Interviewer: The target is demethylmenaquinone methyltransferase from Bacteroidota, possibly a single domain of it: METKHEHPEDKRRSLYRMFTRVPSSYDLMNRLLTLGLDERWRKKAAKKCLAAGPSRVMDLCTGTGDMVMHLSRLSKNGKRELHALDFSPPMLNLARKKVAKKALIPIRFTEGDAASMPYETGYFDAITVGFAFRNLTYRNPHTPDHLSEILRIIRKDGRLVIVETAQPDNRLLKFLFRLYMKVFVARLGGWISGHRAAYRYLAYSAIHYYTPAEIKELLLQSGFSRVETYPLMGGIAAIYVAVK

The starting nanobody, numbered sequentially along its chain, is: QVQLVESGGGLVQPGGSLRLSCAASGFFFSIYSMNWVRQPPGKGLEWVSDIKLFDGSTTYADSVEGRFTIIRDNDKKMVYLQMTSLKTEDTAVYYCARGNLRNPRSRNPDSLSYEGQGTQVTVSS

Predicted starting complex, target first:
Amino acid sequence: METKHEHPEDKRRSLYRMFTRVPSSYDLMNRLLTLGLDERWRKKAAKKCLAAGPSRVMDLCTGTGDMVMHLSRLSKNGKRELHALDFSPPMLNLARKKVAKKALIPIRFTEGDAASMPYETGYFDAITVGFAFRNLTYRNPHTPDHLSEILRIIRKDGRLVIVETAQPDNRLLKFLFRLYMKVFVARLGGWISGHRAAYRYLAYSAIHYYTPAEIKELLLQSGFSRVETYPLMGGIAAIYVAVK
Amino acid sequence: QVQLVESGGGLVQPGGSLRLSCAASGFFFSIYSMNWVRQPPGKGLEWVSDIKLFDGSTTYADSVEGRFTIIRDNDKKMVYLQMTSLKTEDTAVYYCARGNLRNPRSRNPDSLSYEGQGTQVTVSS
Repeated sequence: METKHEHPEDKRRSLYRMFTRVPSSYDLMNRLLTLGLDERWRKKAAKKCLAAGPSRVMDLCTGTGDMVMHLSRLSKNGKRELHALDFSPPMLNLARKKVAKKALIPIRFTEGDAASMPYETGYFDAITVGFAFRNLTYRNPHTPDHLSEILRIIRKDGRLVIVETAQPDNRLLKFLFRLYMKVFVARLGGWISGHRAAYRYLAYSAIHYYTPAEIKELLLQSGFSRVETYPLMGGIAAIYVAVK
Repeated sequence: QVQLVESGGGLVQPGGSLRLSCAASGFFFSIYSMNWVRQPPGKGLEWVSDIKLFDGSTTYADSVEGRFTIIRDNDKKMVYLQMTSLKTEDTAVYYCARGNLRNPRSRNPDSLSYEGQGTQVTVSS
């Protein structure tokens, strides 16, 4: 029976199953979905994260490690402490293999829940979230727990840098983006991996996700002192920089 | 800007039913838990019910569980309280209150945000 209401633990278990079952094709699908732009945008977010010279940095919901690899490459002098956290063991295994092949500065991988992270209050100077913030916040009853934990582990004046899909202001671009996500991505993802529900969720959440103004309100009302928004490619995506 | 406007109160007899409404505007409605809080005559604020941010779970004070139902409509930015089997002790001014994202599980009426005048419910024969 399909229901409009999800118990908080049901949502968490559903996301866990979804991301545990599709790790092998995830990188390929992301590159196809964005025609490679997701990596450019991740690099730009990583540069904004590192601009203030943070010593301790964590990539939250790291997945297969694409964002933390950018952080590692941009930190080649070896003075920075890098962490990456995800709840999916298969995703972390792929991330560790990716890191091992590139021989960059060390990255400390942690299996963990964003709602209860195993770090001290104020431990990080900066945190990144690359195309995973909607999983933490979109129709997710644990949203306050996620944001409270992110805020707790960032030091005073520390930064949260998010890169995420957004809603373009231009109506034609918005329509074409929604059509592309709805038809091409959901069907292609199902065909390649056989996990149609997972790719339908990814497409649906992207086309219905919150506006930049709504994300700004969410972050400010969760306790961040200011939020800057940087639109990407006409507003198909955006980078948010929130300061504690 | 932030507005919460309660309506739907009135005079009813014991055992009767009433549906309260709360119209919200000026803020990102769907990310907040929403609450009903009441103030009986001569008493302090008493938490009644909440509904979690995105059509989430509902909880109720023991005194109203089984009789009251909280409902939210995120498209219309409305919160409702369907009250049945009303008792004289349910007589109060009922307020719609916005939850605090920094303390989302608090049922303390003082931790909630109020913007409206409330709506009077009187249960008397």

Designer: All the structures and binding outcomes here are computational estimates, and none has been measured.

Interviewer: What happens when the nanobody takes p.Asp55Leu and p.Arg98Ser?

Designer: That variant ranks far worse, so the starting design remains the template, the best so far. Originally, binder Asp55 rests against target His5 and makes a backbone hydrogen bond with it, while binder Arg98 only grazes target Gln221. With both charges removed, the nanobody cannot be placed reliably on the target, so there are no new contacts to tell us which substitution is responsible.

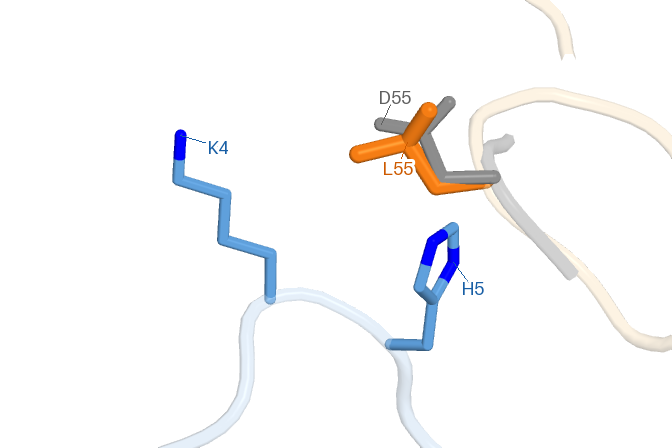
Binder p.Asp55Leu is overlaid on the earlier pose near target Lys4 and His5, with the old side chain gray, the new one orange and target residues blue. Throughout, dashed lines are the polar contacts of just the one model drawn; some don't hold up in repeat predictions, and the text doesn't count them.

Interviewer: What about p.Ser30Arg?

Designer: It ranks better and becomes the template. Serine has no consistent partner, whereas arginine hydrogen-bonds to the backbone of target Tyr209, lies against Tyr210 and forms a salt bridge with Glu214. A long, positive side chain seems well suited to this patch of exposed backbone, aromatic ring and acid. The pose also shifts: binder Ile31 gains target Tyr210 and Glu214, and binder Asp55 leaves target His5.

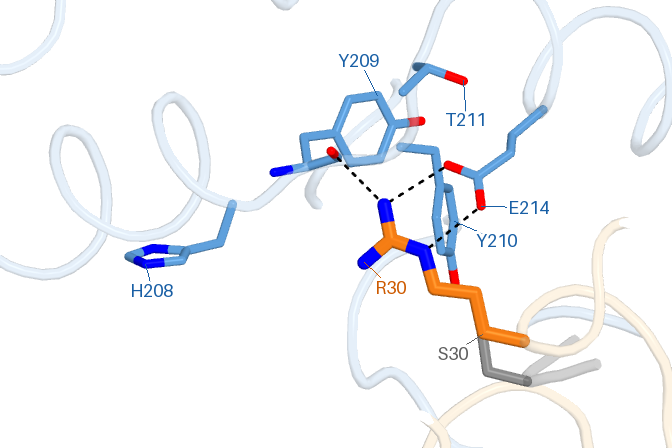
Binder p.Ser30Arg is shown with target His208, Tyr209, Tyr210 and Glu214.

Interviewer: How do p.Leu101Val and p.Pro104Ala fare together?

Designer: The variant is predicted to bind more tightly, and both are carried forward. Binder Val101 keeps leucine's contacts with target Pro144, Leu218, Gln221 and Ser222, adding Leu147 and a backbone hydrogen bond to Gln221. Binder Ala104 touches target Pro144, as proline does. The compact valine may sit better on this partly hydrophobic surface, or removing proline may let the loop settle, but the effects cannot be separated.

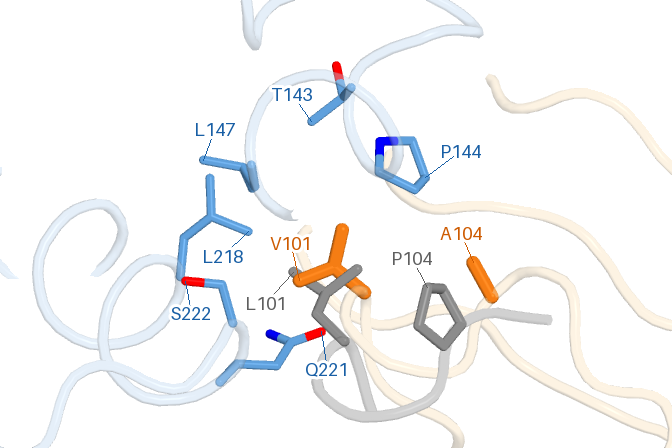
Binder p.Leu101Val and p.Pro104Ala appear with target Pro144, Leu147, Leu218, Gln221 and Ser222.

Interviewer: And p.Phe28Ser with p.Ile31Val?

Designer: This pair ranks higher and joins the template. Binder Ser28 gives up the ring's contact with target Ala213, stays against Glu214 and Glu217, and adds side-chain and backbone hydrogen bonding to Glu217. Binder Val31 preserves isoleucine's contacts with target Tyr210, Glu214, Glu217, Leu218 and Gln221. A hydroxyl is a reasonable partner for an acidic helix, though the gain could equally come from the smaller valine.

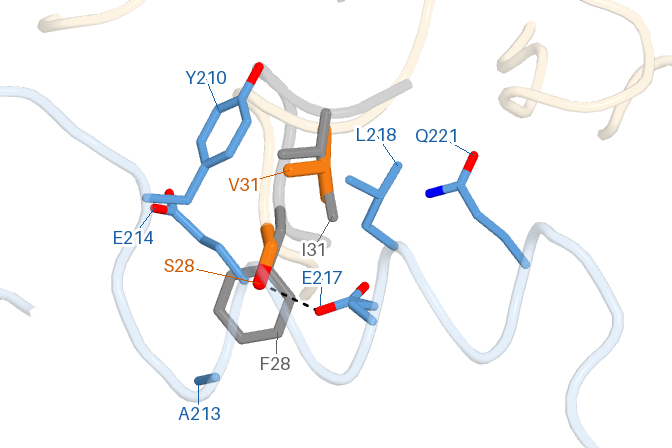
Binder p.Phe28Ser and p.Ile31Val are drawn with target Tyr210, Ala213, Glu214, Glu217, Leu218 and Gln221.

Interviewer: What comes of p.Tyr32Ser and p.Ser57Trp?

Designer: They rank far lower, and the template stands. Binder Tyr32 leans on target Glu217 and hydrogen-bonds to it, but the short serine merely brushes Gln221. Binder Trp57 reaches target His7 and Pro141, where serine has no lasting contact. Meanwhile, binder Phe54 loses its backbone-to-backbone hydrogen bonds with target Arg139 and Asn140. The added contact surface apparently fails to make up for the lost polar interactions.

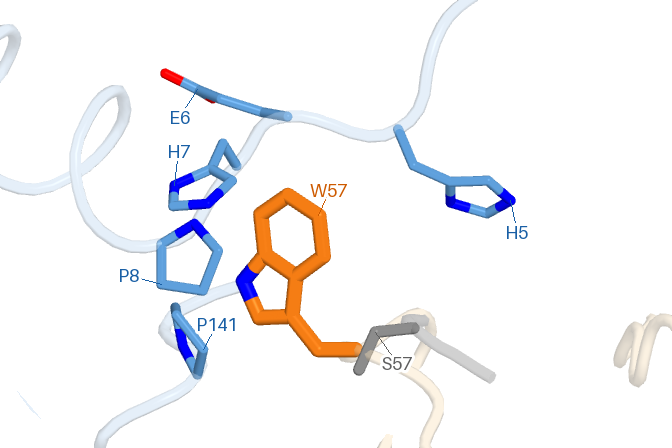
Binder p.Ser57Trp is shown with target His5, His7 and Pro141.

Interviewer: Where do p.Phe54Tyr and p.Arg105Tyr land?

Designer: About level with the template, so neither is kept. Binder Tyr54 retains the backbone bonds to target Arg139 and Asn140 and the same neighbors, suggesting that its hydroxyl adds little. At binder position 105, tyrosine trades a salt bridge with target Asp145 for a hydrogen bond and loses the bond to Pro141's backbone. A positive charge there may therefore be dispensable.

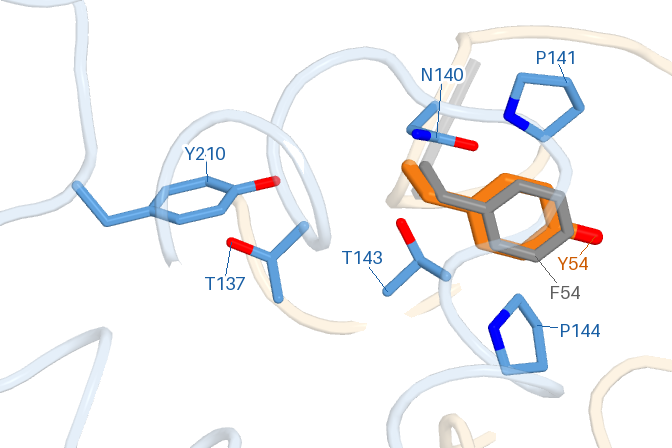
Binder p.Phe54Tyr appears with target Asn140, Pro141, Thr143 and Pro144.

Interviewer: What is the result of p.Arg30Tyr with p.Arg102Thr?

Designer: This variant is predicted to bind far more weakly and is set aside. In the template, binder Arg30 bonds to the backbone of target His208 and Tyr209, contacts Tyr210 and pairs with Glu214. Tyrosine manages only a faint touch on that glutamate. Binder Thr102 stays against target Ser222 but lacks arginine's bond to the Gln221 backbone, and binder Phe54 loses its bond to target Asn140. Losing the Arg30 network is a plausible cause, although either substitution could contribute.

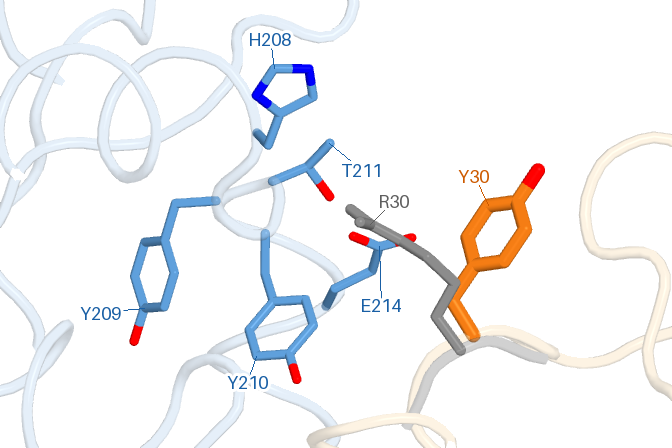
Binder p.Arg30Tyr is drawn with target His208, Tyr209, Tyr210 and Glu214.

Interviewer: How about p.Phe27Ile and p.Ser57Gly?

Designer: They rank far worse, leaving the template unchanged. Their own contacts do not explain it: binder Phe27 only skims target Glu217, and binder Ile27, Ser57 and Gly57 have no stable partners. The pose moves, however, weakening contact with target Glu214 and breaking the backbone bond between binder Phe54 and target Asn140. These positions may help shape the binding loops.

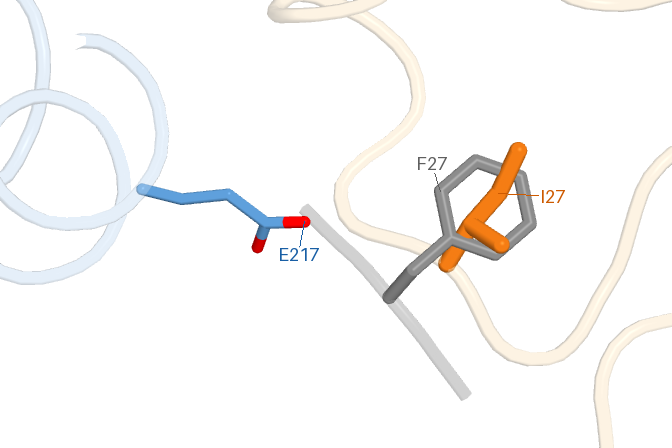
Binder p.Phe27Ile is shown with target Glu217.

Interviewer: What do p.Ser28Phe and p.Leu53Phe do?

Designer: The variant ranks better and is the new template. Binder Leu53 hardly reaches target Tyr210 and Leu218, while the larger phenylalanine settles against both. Restoring binder Phe28 recovers target Ala213 at the cost of hydrogen bonding to Glu217. Better hydrophobic filling at position 53 is a plausible explanation, but this pair does not isolate it. Position 28 has now changed in both directions within improved variants, so its preference is unresolved.

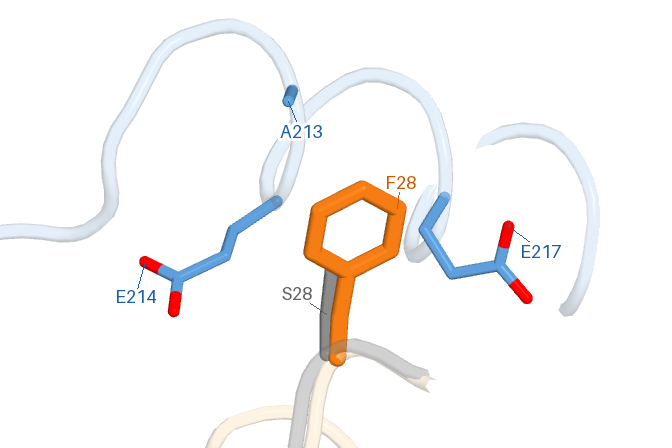
Binder p.Ser28Phe appears with target Ala213, Glu214 and Glu217.

Interviewer: And p.Arg30Lys together with p.Asp55Glu?

Designer: That pair ranks far lower and is dropped, even though both charges are conserved. Binder Lys30 keeps the salt bridge to target Glu214 but loses Tyr210 and the bonds to the His208 and Tyr209 backbone. Its amine presumably cannot replace arginine's broad, flat array of hydrogen-bond donors. Binder Asp55 sits against target Pro141, whereas the longer glutamate just grazes Arg139. Binder Phe54 also loses its backbone pairing with target Arg139 and Asn140.

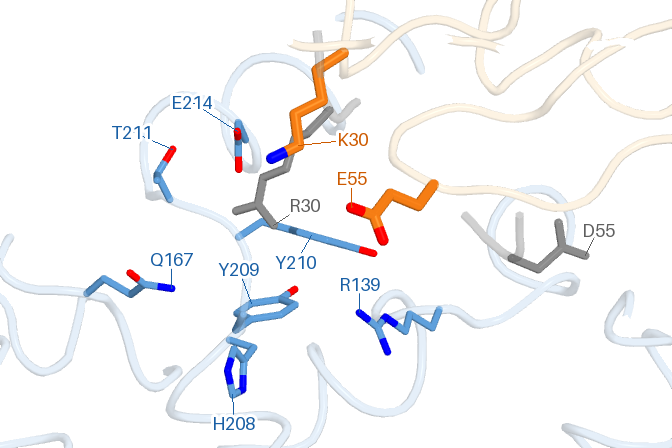
Binder p.Arg30Lys and p.Asp55Glu are drawn with target Arg139, His208, Tyr209, Tyr210 and Glu214.

Interviewer: How does p.Tyr32Arg compare?

Designer: Its rank is essentially unchanged, so the template keeps tyrosine. Arginine forms a salt bridge with target Glu217 in place of tyrosine's hydrogen bond and close packing. Either long side chain appears able to satisfy that carboxylate, with no evident advantage from the charge.

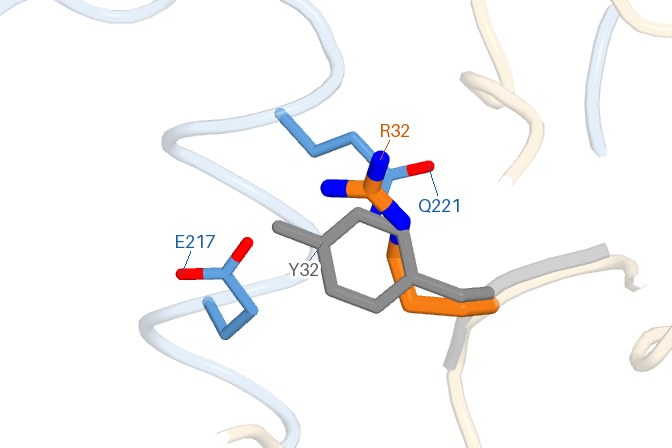
Binder p.Tyr32Arg is shown with target Glu217 and Gln221.

Interviewer: What happens with p.Phe53Ile?

Designer: It is predicted to bind more weakly, so phenylalanine stays. Isoleucine scarcely reaches target Tyr210 and Leu218, much like the earlier leucine. This single substitution supports the idea that hydrophobicity alone is insufficient here and that the ring's reach matters.

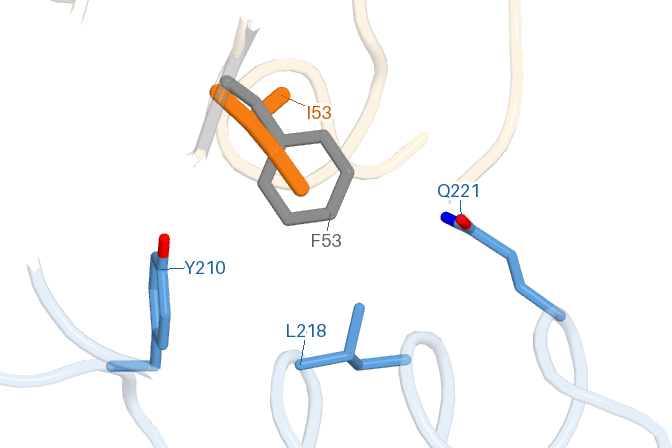
Binder p.Phe53Ile appears with target Tyr210, Leu218 and Gln221.

Interviewer: What about p.Asp55Gln with p.Val101Leu?

Designer: The variant ranks far worse, and neither substitution is retained. Binder Leu101 has the same partners as valine, but binder Gln55 leaves target Pro141 for a glancing contact with Arg139. Once again, binder Phe54 loses its backbone bonds to target Arg139 and Asn140. The resemblance to the Glu55 variant suggests that aspartate supports this loop's geometry, although leucine may also carry a cost.

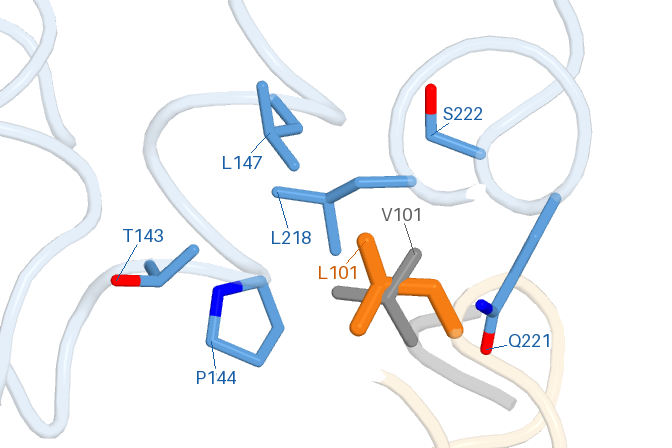
Binder p.Val101Leu is drawn with target Pro144, Leu147, Leu218, Gln221 and Ser222.

Interviewer: And p.Asn100Ile?

Designer: It ranks about the same and is not adopted. Both side chains lie against target Gln221. Binder Ala104 gains contact with target Pro144, while binder Arg102 and Arg105 lose their hydrogen bonds to the target backbone. These changes may offset one another or simply matter little.

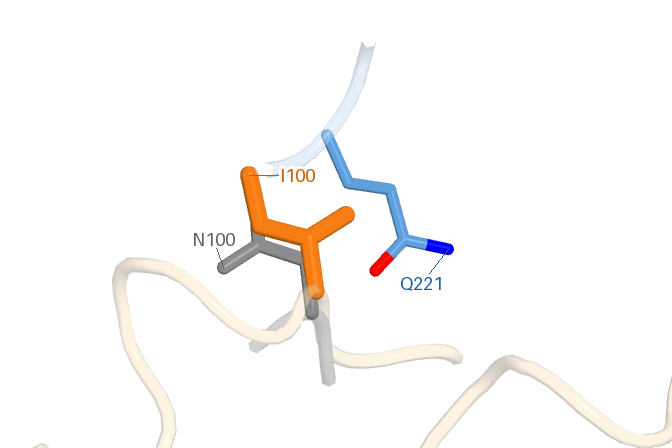
Binder p.Asn100Ile is shown with target Gln221.

Interviewer: Which design is best overall?

Designer: The template that emerges from p.Ser28Phe and p.Leu53Phe. It ranks far higher than the start and has a confidently predicted interface. Its net substitutions are p.Ser30Arg, p.Ile31Val, p.Leu53Phe, p.Leu101Val and p.Pro104Ala, giving: QVQLVESGGGLVQPGGSLRLSCAASGFFFRVYSMNWVRQPPGKGLEWVSDIKFFDGSTTYADSVEGRFTIIRDNDKKMVYLQMTSLKTEDTAVYYCARGNVRNARSRNPDSLSYEGQGTQVTVSS

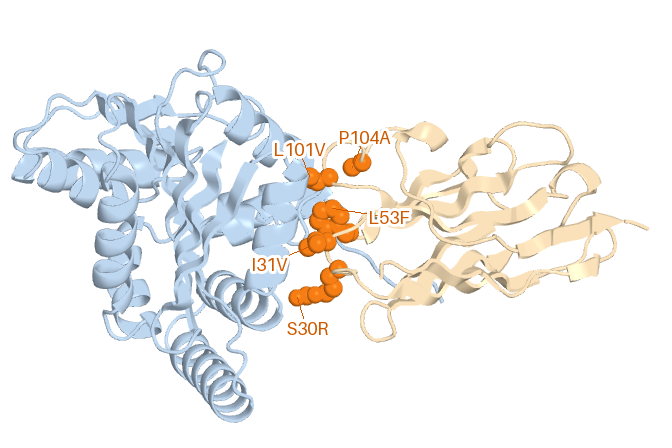
The whole final complex has the target in pale blue and the binder in pale orange, with side chains that differ from the start as orange spheres.

Interviewer: So what does this target want from a binder?

Designer: The predictions most clearly favor arginine at binder position 30, engaging target Glu214 and the nearby backbone, and phenylalanine at binder position 53, against target Tyr210 and Leu218. Compact valines at binder positions 31 and 101 and alanine at 104 are favored too, though only as parts of pairs. Target Glu217 is served by a long hydrogen-bond donor at binder position 32, either tyrosine or arginine. Binder positions 28, 100 and 105 appear more tolerant.

The predictions also favor keeping binder Asp55 beside an aromatic residue 54 whose backbone pairs with target Arg139 and Asn140. Every much lower-ranked variant with a reliable pose loses at least part of that pairing. With the caution that these losses all involve paired substitutions, the predictions argue against replacing binder Arg30 or Asp55, even with the same charge, shortening residue 32 to serine, or assuming that binder Phe27 and Ser57 are free to change because they make so little contact.